An aspartate with a hydrogen-bonding carboxylate stands among the greasy leucines on one helix of the response regulator receiver protein from Zymomonas mobilis. That helix, a neighbouring helix and the adjoining loops formed the site for a 91-residue minibinder. All structures here were computed, and each effect reflects how a predicted interface was rated rather than any measurement.

Target sequence: MASRILIVEDNELNLKLFCDLLRAHNFEVEPVRDGRGMLERAQNFMPELIIMDIQLPHVSGLELITQLKKTERLCHIPVMAVTAYAAPEDEQKIRQAGATSYIAKPISVIRFLEAVKALI

Starting binder: MSRRERKRQFRRLARSLKEYAIEQARQRLRRARERGLSRREIRRLERFVRKIERRAERLRERLIRRVRRGKVTDGPLEDILAFLDRLLSPQ

Structure prediction before any mutation:
Amino acid sequence: MASRILIVEDNELNLKLFCDLLRAHNFEVEPVRDGRGMLERAQNFMPELIIMDIQLPHVSGLELITQLKKTERLCHIPVMAVTAYAAPEDEQKIRQAGATSYIAKPISVIRFLEAVKALI
Amino acid sequence: MSRRERKRQFRRLARSLKEYAIEQARQRLRRARERGLSRREIRRLERFVRKIERRAERLRERLIRRVRRGKVTDGPLEDILAFLDRLLSPQ
Repeated sequence: MASRILIVEDNELNLKLFCDLLRAHNFEVEPVRDGRGMLERAQNFMPELIIMDIQLPHVSGLELITQLKKTERLCHIPVMAVTAYAAPEDEQKIRQAGATSYIAKPISVIRFLEAVKALI
Repeated sequence: MSRRERKRQFRRLARSLKEYAIEQARQRLRRARERGLSRREIRRLERFVRKIERRAERLRERLIRRVRRGKVTDGPLEDILAFLDRLLSPQ
């Protein structure tokens, strides 16, 4: 059975590429464009990794990570954050919210794939 | 997963890689225009965008040919991904 990845990304082209990339590497992928329904989607899909864009419309990716880590059925799932802001204080906030790792934008496609493989 | 499904996945990936590469280049040009960079720099980025458009299409074609010939494995795919990253790297 393929490892399950849930990815939260509002940009259509980025989401399409990441889904196609991960599926070509034999991952099962649940795409989520709207963070507001993400926790329900995660409980239904039960991913082994969550990839979370920190900058989402309408909702904070940091708050979503915090909520994931407070949800008993989901708190064990590693979270890889994707962020436009890579200053040390931003990295610290991401880690404090409970993210396991992070990747700064603009995203290197090969480093994205390497980071995913390292967490599963 | 069937052989036919696998080929479809790689064909989709080839299109997504092309679209992503072109959009990354176009975003760079858009940001430069928004920041009011010189006409010389804008023209350089316009040439860069055209280069990426041609190279991304050749990359898509190369991946599709490998798929058709049954020569795509995880290893050869990583070479194509590394090439894409180098193509988009800042100078």

The binder's first helix lay along that aspartate, D20, and the target's L13, L17, L21 and A24. Its third helix met the target's H25 and the stretch from S108 to I110. Each step made several substitutions in the parent, meaning the best design so far. All substitutions refer to the binder.

## Step 1

L13->F + Y20->N + L81->M + L84->H scored below the parent. F13 reached more of the target, but N20 traded the tyrosine's hydrogen bond to the target's I107 backbone for one to N14. M81 lost the target's L21, and H84 put a polar ring near the target's hydrophobic V109. Any of these could have contributed.

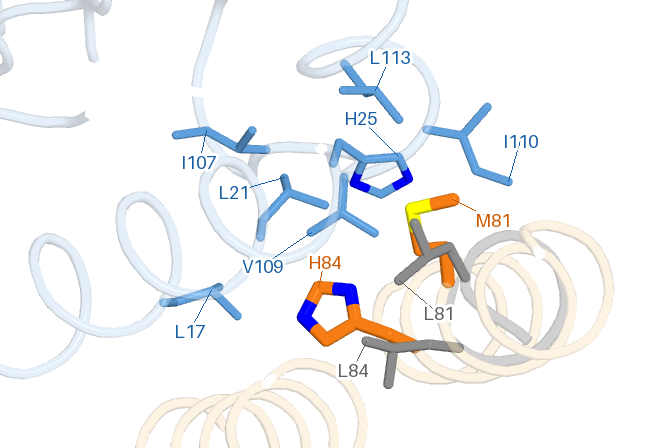
L81->M and L84->H near the target's L17, L21, V109 and I110, with old side chains gray, new ones orange and target residues blue. Dashes in these pictures mark polar contacts in a single prediction; the discussion ignores those that don't recur across predictions.

## Step 2

R6->F + R12->Q + Q24->V ranked worse than the parent. R6 had donated hydrogen bonds to the target's N26 and A24 backbone, which a phenyl ring cannot do, and F6 found no lasting partner. Positions 12 and 24 had only grazed the target. The binder's L81 also slipped off the target's L21.

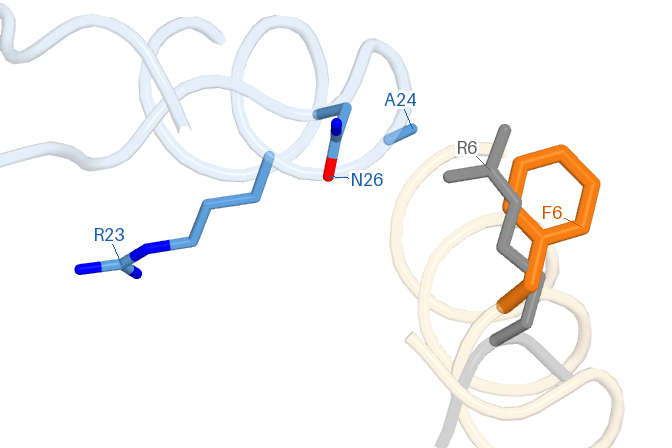
R6->F beside the target's R23, A24 and N26.

## Step 3

With L13->F + E78->V + L81->F, the design scored far below the parent. Both phenylalanines kept the leucines' partners, but V78 gave up a salt bridge to the target's K117. The unchanged R6 and D85 also lost hydrogen bonds, suggesting that the bulkier rings disturbed the seating of the helices.

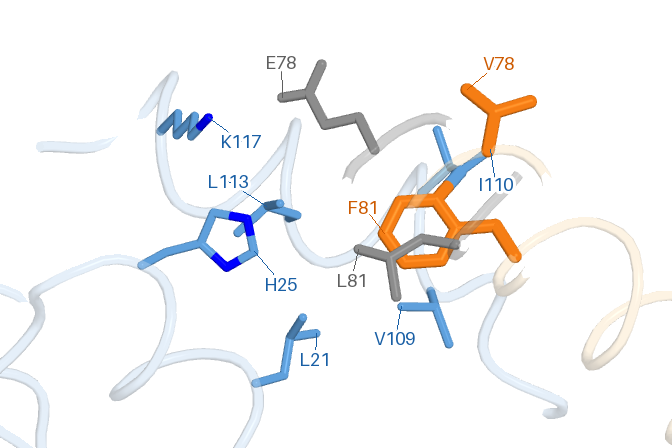
L81->F and E78->V near the target's L21, V109, I110 and K117.

## Step 4

L13->Y + L17->Y + D74->H ranked far worse, and the complex could not be modelled reliably. The binder's L13 had rested against the target's D20 and L21, and its L17 against the target's L17. Two large, hydroxyl-tipped rings may have crowded this central patch.

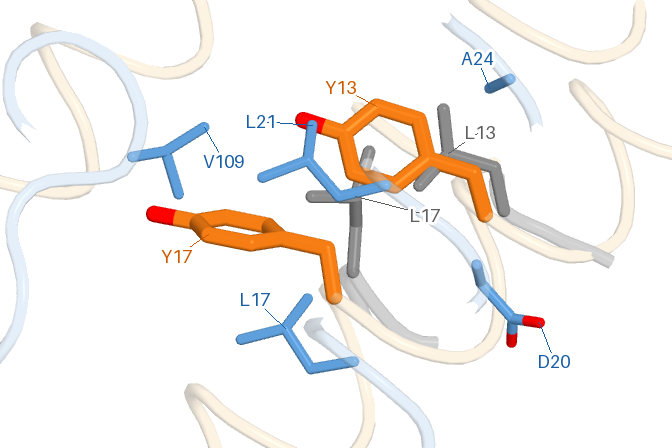
L13->Y and L17->Y facing the target's L17, D20, L21 and A24.

## Step 5

The combination L13->Y + S16->Q + Y20->F fell far below the parent, again leaving the binder's placement uncertain. It lengthened the small serine that had hydrogen-bonded to the target's D20 and removed the hydroxyl at position 20. Tyrosine at 13 was shared with step 4, making it a suspect without isolating it.

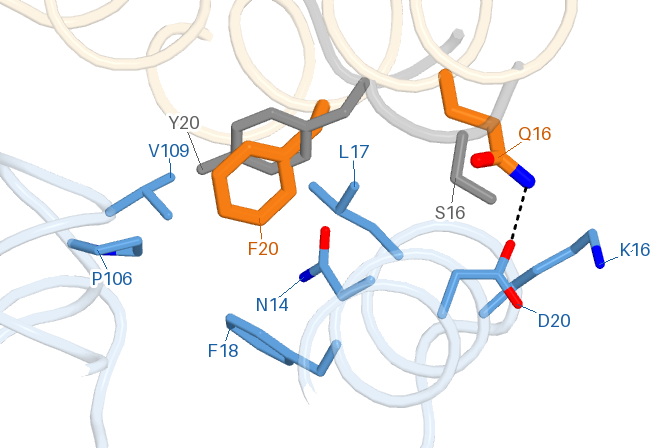
Y20->F and S16->Q near the target's N14, K16, L17 and D20.

## Step 6

Q9->A + R12->D + E78->Q + L87->I scored about level with the parent, which was retained. A9 and the binder's L13 gained contact with the target's A24, while I87 stayed clear. This perhaps offset the like charge that D12 placed near the target's D20. E78's salt bridge and both R6 hydrogen bonds disappeared, so neither seemed indispensable.

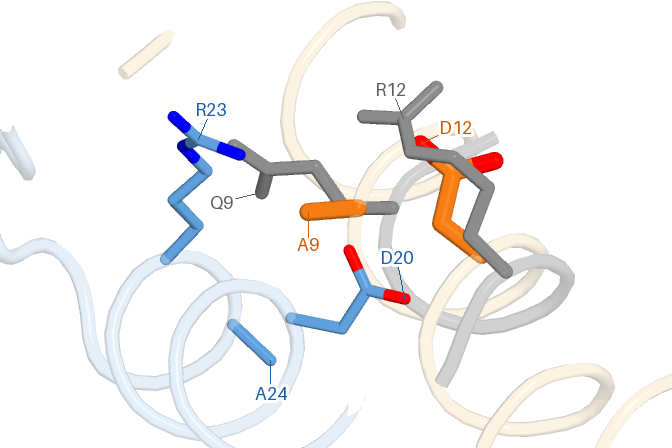
Q9->A and R12->D beside the target's D20, R23 and A24.

## Step 7

R6->F + L13->Q + E78->L ranked far worse than the parent and gave no trustworthy complex. Step 6 had tolerated losing the polar contacts at 6 and 78, so suspicion fell on Q13. An amide would be a poor substitute for leucine against the target's hydrophobic L21.

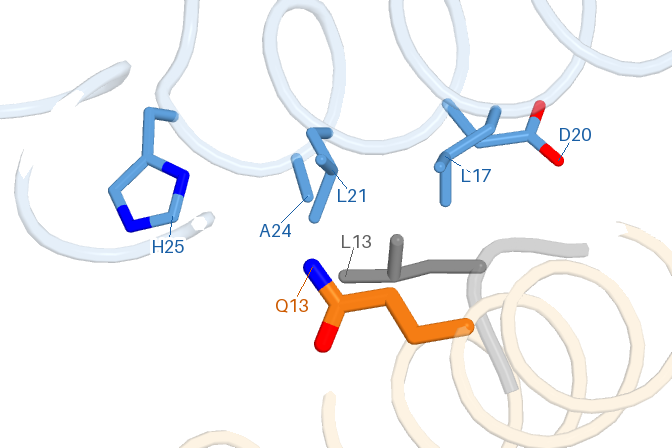
L13->Q facing the target's L17, D20, L21 and A24.

## Step 8

The variant R6->H + Y20->L + E78->L scored far below the parent. L20 still touched the target's L17 but could not hydrogen-bond to the I107 backbone. The shorter H6 only brushed the target's A24, and L78 exchanged a salt bridge for contact with the target's I110. Three positions thus lost polar links together, while the binder's L81 lost the target's L21.

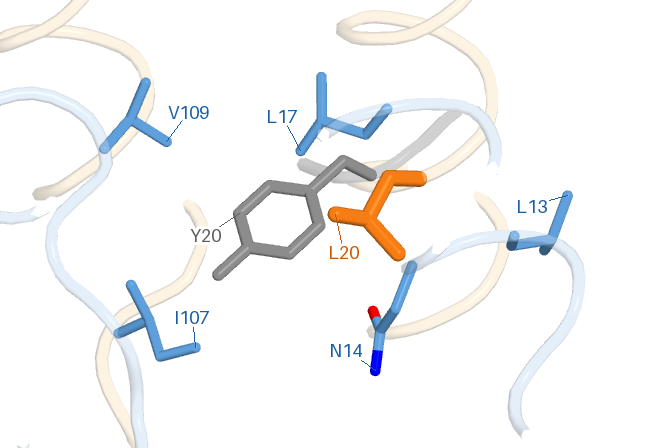
Y20->L near the target's L13, N14, L17 and I107.

## Step 9

L13->F + R15->E + D74->P + E78->T ranked worse. F13 again added contact with the target's L17, while E15 and T78 held nothing and P74 remained marginal. On the third helix, L81 lost the target's L21 and D85 its bond to the I110 backbone. Extra contact at position 13 had once more come with losses elsewhere.

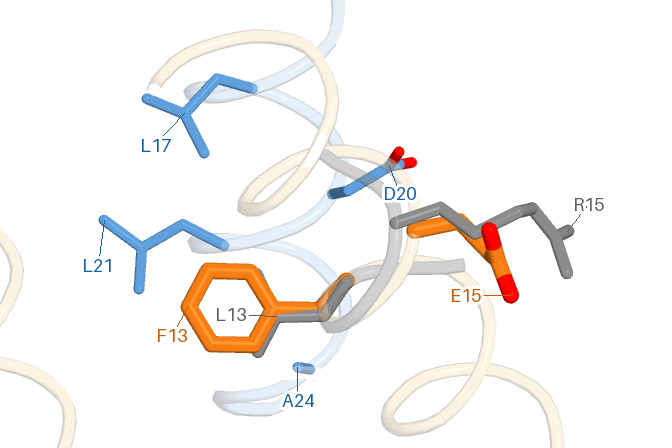
L13->F and R15->E near the target's L17, D20, L21 and A24.

## Step 10

M1->R + R12->D + E23->D + E57->R left the ranking essentially unchanged, and the parent stayed. R1 skimmed the target's N26 as methionine had, D23 kept contact with the target's L13, and position 57 lay away from the interface. D12 again sat near the target's D20 without evident cost.

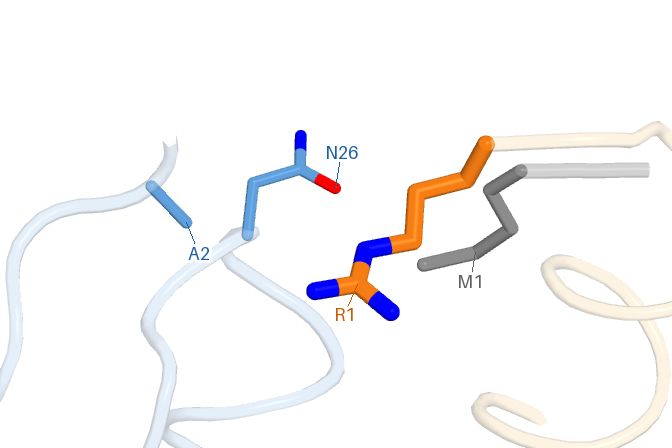
M1->R beside the target's A2 and N26.

## Step 11

M1->R + R12->D + L17->M + Q24->F scored above the parent and replaced it. R1 now hydrogen-bonded to the target's N26 and R23 backbone. M17 drew back from the target's L17, and F24 had no consistent partner. On the third helix, L84 gained the target's L17 and L81 gained L113, although E19 lost its salt bridge to the target's K16 and D85 lost one backbone bond.

The first two substitutions had also appeared in step 10, which hints that M17 or F24 helped the helices settle, but neither was tested alone.

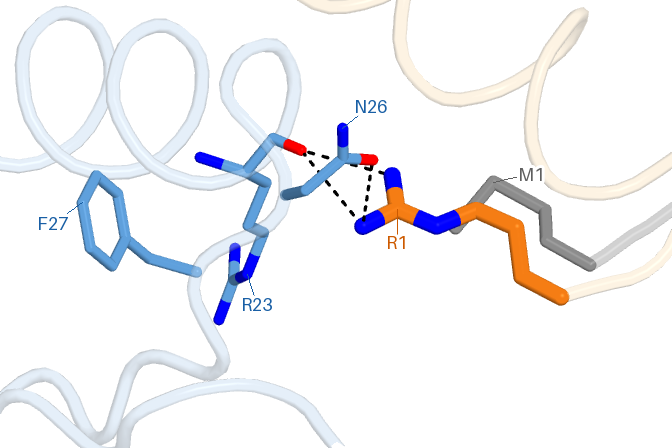
M1->R beside the target's R23, N26 and F27.

## Step 12

D74->A + A82->R + Q91->I ranked better still, and all three were carried into the next parent. None of these positions held the target before or after, so direct contacts did not explain the gain. The binder's L88 newly lay against the target's P106 and S108, possibly through a small adjustment of the third helix.

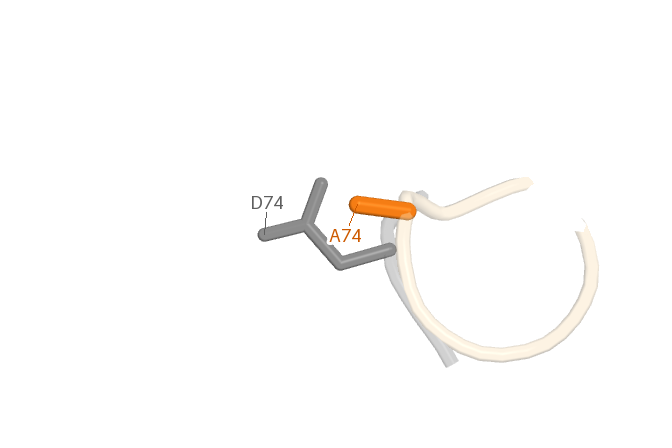
D74->A, with no target residue close enough to be drawn.

## Step 13

Y20->D + F24->N + L88->F scored far below the new parent, with no dependable placement of the binder. In that parent, Y20 lay against the target's N14 and L17, while F24 and L88 both met the target's P106. Replacing two rings with short polar groups probably stripped away useful packing, and F88 may have fitted poorly.

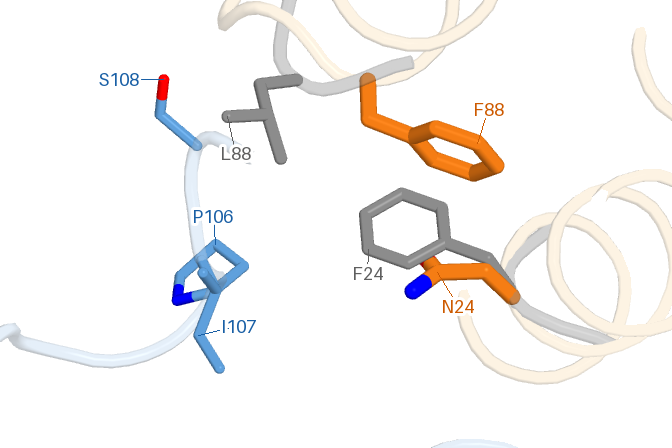
L88->F and F24->N, with the variant laid onto the parent's pose, near the target's P106, I107 and S108.

## Step 14

After Q9->A + R58->A + L84->N, the design ranked far worse. A9 touched the target's A24, as it had harmlessly in step 6, and position 58 was outside the interface. The likeliest cause was N84, whose polar amide abandoned the leucine's packing against the target's L17 and V109. The binder's Y20, L81 and L88 each lost a partner too.

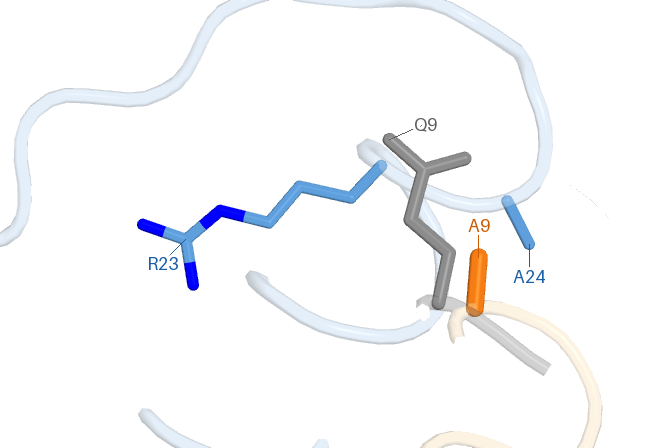
Q9->A beside the target's R23 and A24.

## Step 15

E19->I + Y20->E + L77->K + D85->H came in far below the parent, and the predicted arrangement was unreliable. E19 had been peripheral, but Y20 and L77, which leaned on the target's H25, both became charged. H85 removed the carboxylate that had accepted hydrogen bonds from the target's S108 and V109 backbone. The blame could not be divided among them.

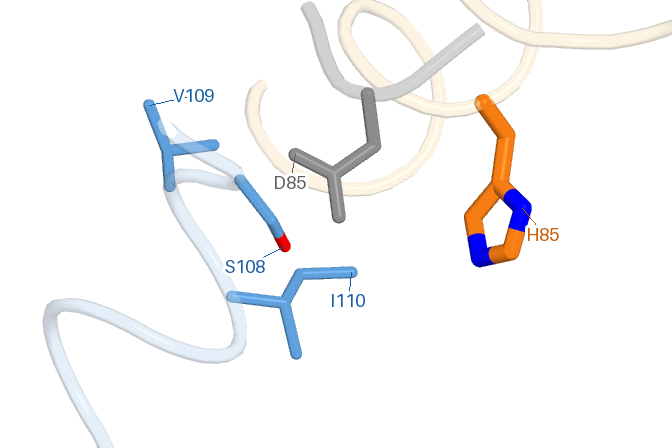
D85->H, with the variant laid onto the parent's pose, near the target's S108, V109 and I110.

## Step 16

R6->Q + S16->T + E23->G + D85->E also ranked far worse. T16 kept the hydrogen bond to the target's D20, and E85 added one to the I110 backbone. However, Q6 lost both of arginine's bonds, G23 lost the target's L13, and Y20 shifted from the target's N14 to L13. Glycine also tends to destabilize helices, which may have outweighed the preserved contacts.

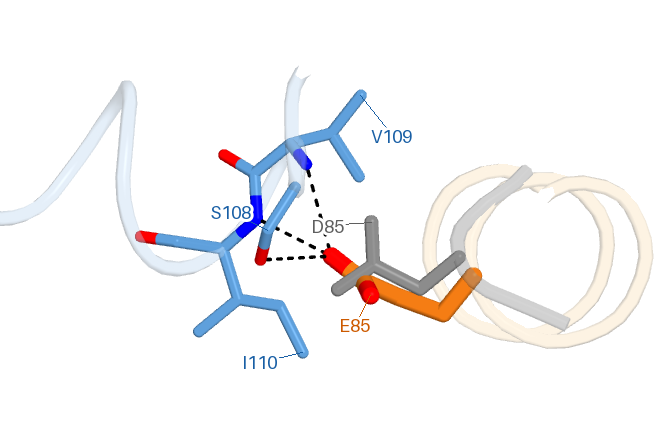
D85->E beside the target's S108, V109 and I110.

## Step 17

R1->Y + L13->Y + L84->P + L88->Y scored far below the parent and yielded no credible complex. R1 had been only loosely engaged in this parent, but all three leucines had been packed against the target. Tyrosine at 13 again accompanied an uncertain model, and proline at 84 probably distorted the third helix beside D85.

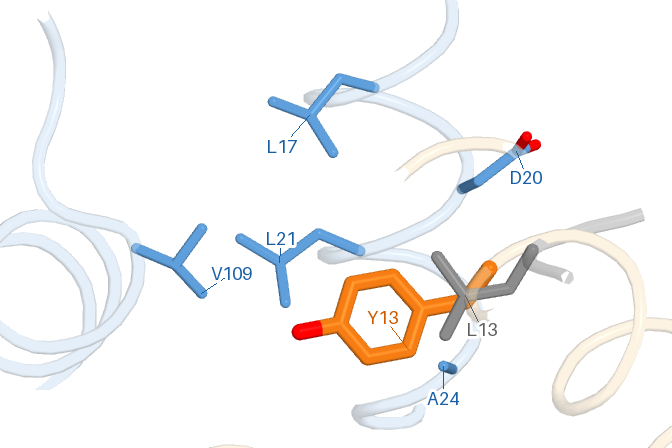
L13->Y facing the target's L17, D20, L21 and A24.

## Step 18

R1->T + D12->Y + S16->D ranked far worse than the parent. T1 made no lasting contact, and Y12 removed one like charge near the target's D20. D16, however, turned a hydrogen bond with that aspartate into a meeting of two carboxylates. Repulsion there plausibly explains why the binder shifted, with Y20 losing the target's N14 and L88 losing S108.

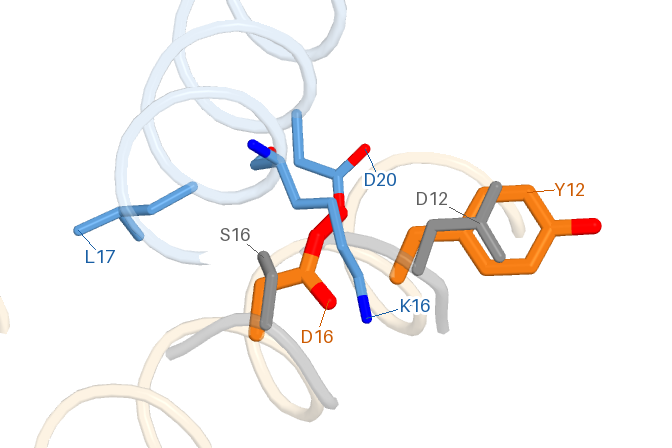
S16->D and D12->Y near the target's K16, L17 and D20.

## The final design and its site

The best design came from step 12. It ranked better than the start, had a confidently predicted interface, and carried M1->R + R12->D + L17->M + Q24->F + D74->A + A82->R + Q91->I.

Final binder: RSRRERKRQFRDLARSMKEYAIEFARQRLRRARERGLSRREIRRLERFVRKIERRAERLRERLIRRVRRGKVTAGPLEDILRFLDRLLSPI

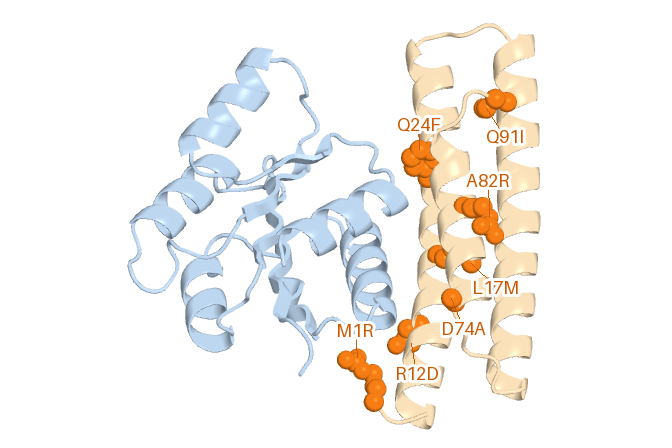
The whole final complex, with the target pale blue, the binder pale orange and side chains that differ from the start as orange spheres.

Because substitutions always came in groups, preferences at single positions remain inferences. The predictions favored a core of leucines: binder position 13 against the target's D20 and L21, 81 against L21, V109, I110 and L113, 84 against L17 and V109, and 88 against P106 and S108. They also favored keeping Y20 over the target's N14 and L17, with F24 at the target's P106 and L77 at H25.

Two short polar side chains completed the preferred interface: a serine at 16 donating a hydrogen bond to the target's D20, and an aspartate at 85 accepting them from the target's S108 and V109 backbone. At the edges, R6 made useful-looking but dispensable bonds, and position 12 tolerated either charge. The predictions argued against aromatic or polar replacements for the core leucines, an acid at 16 or 20, and proline or glycine within the contacting stretches of helix.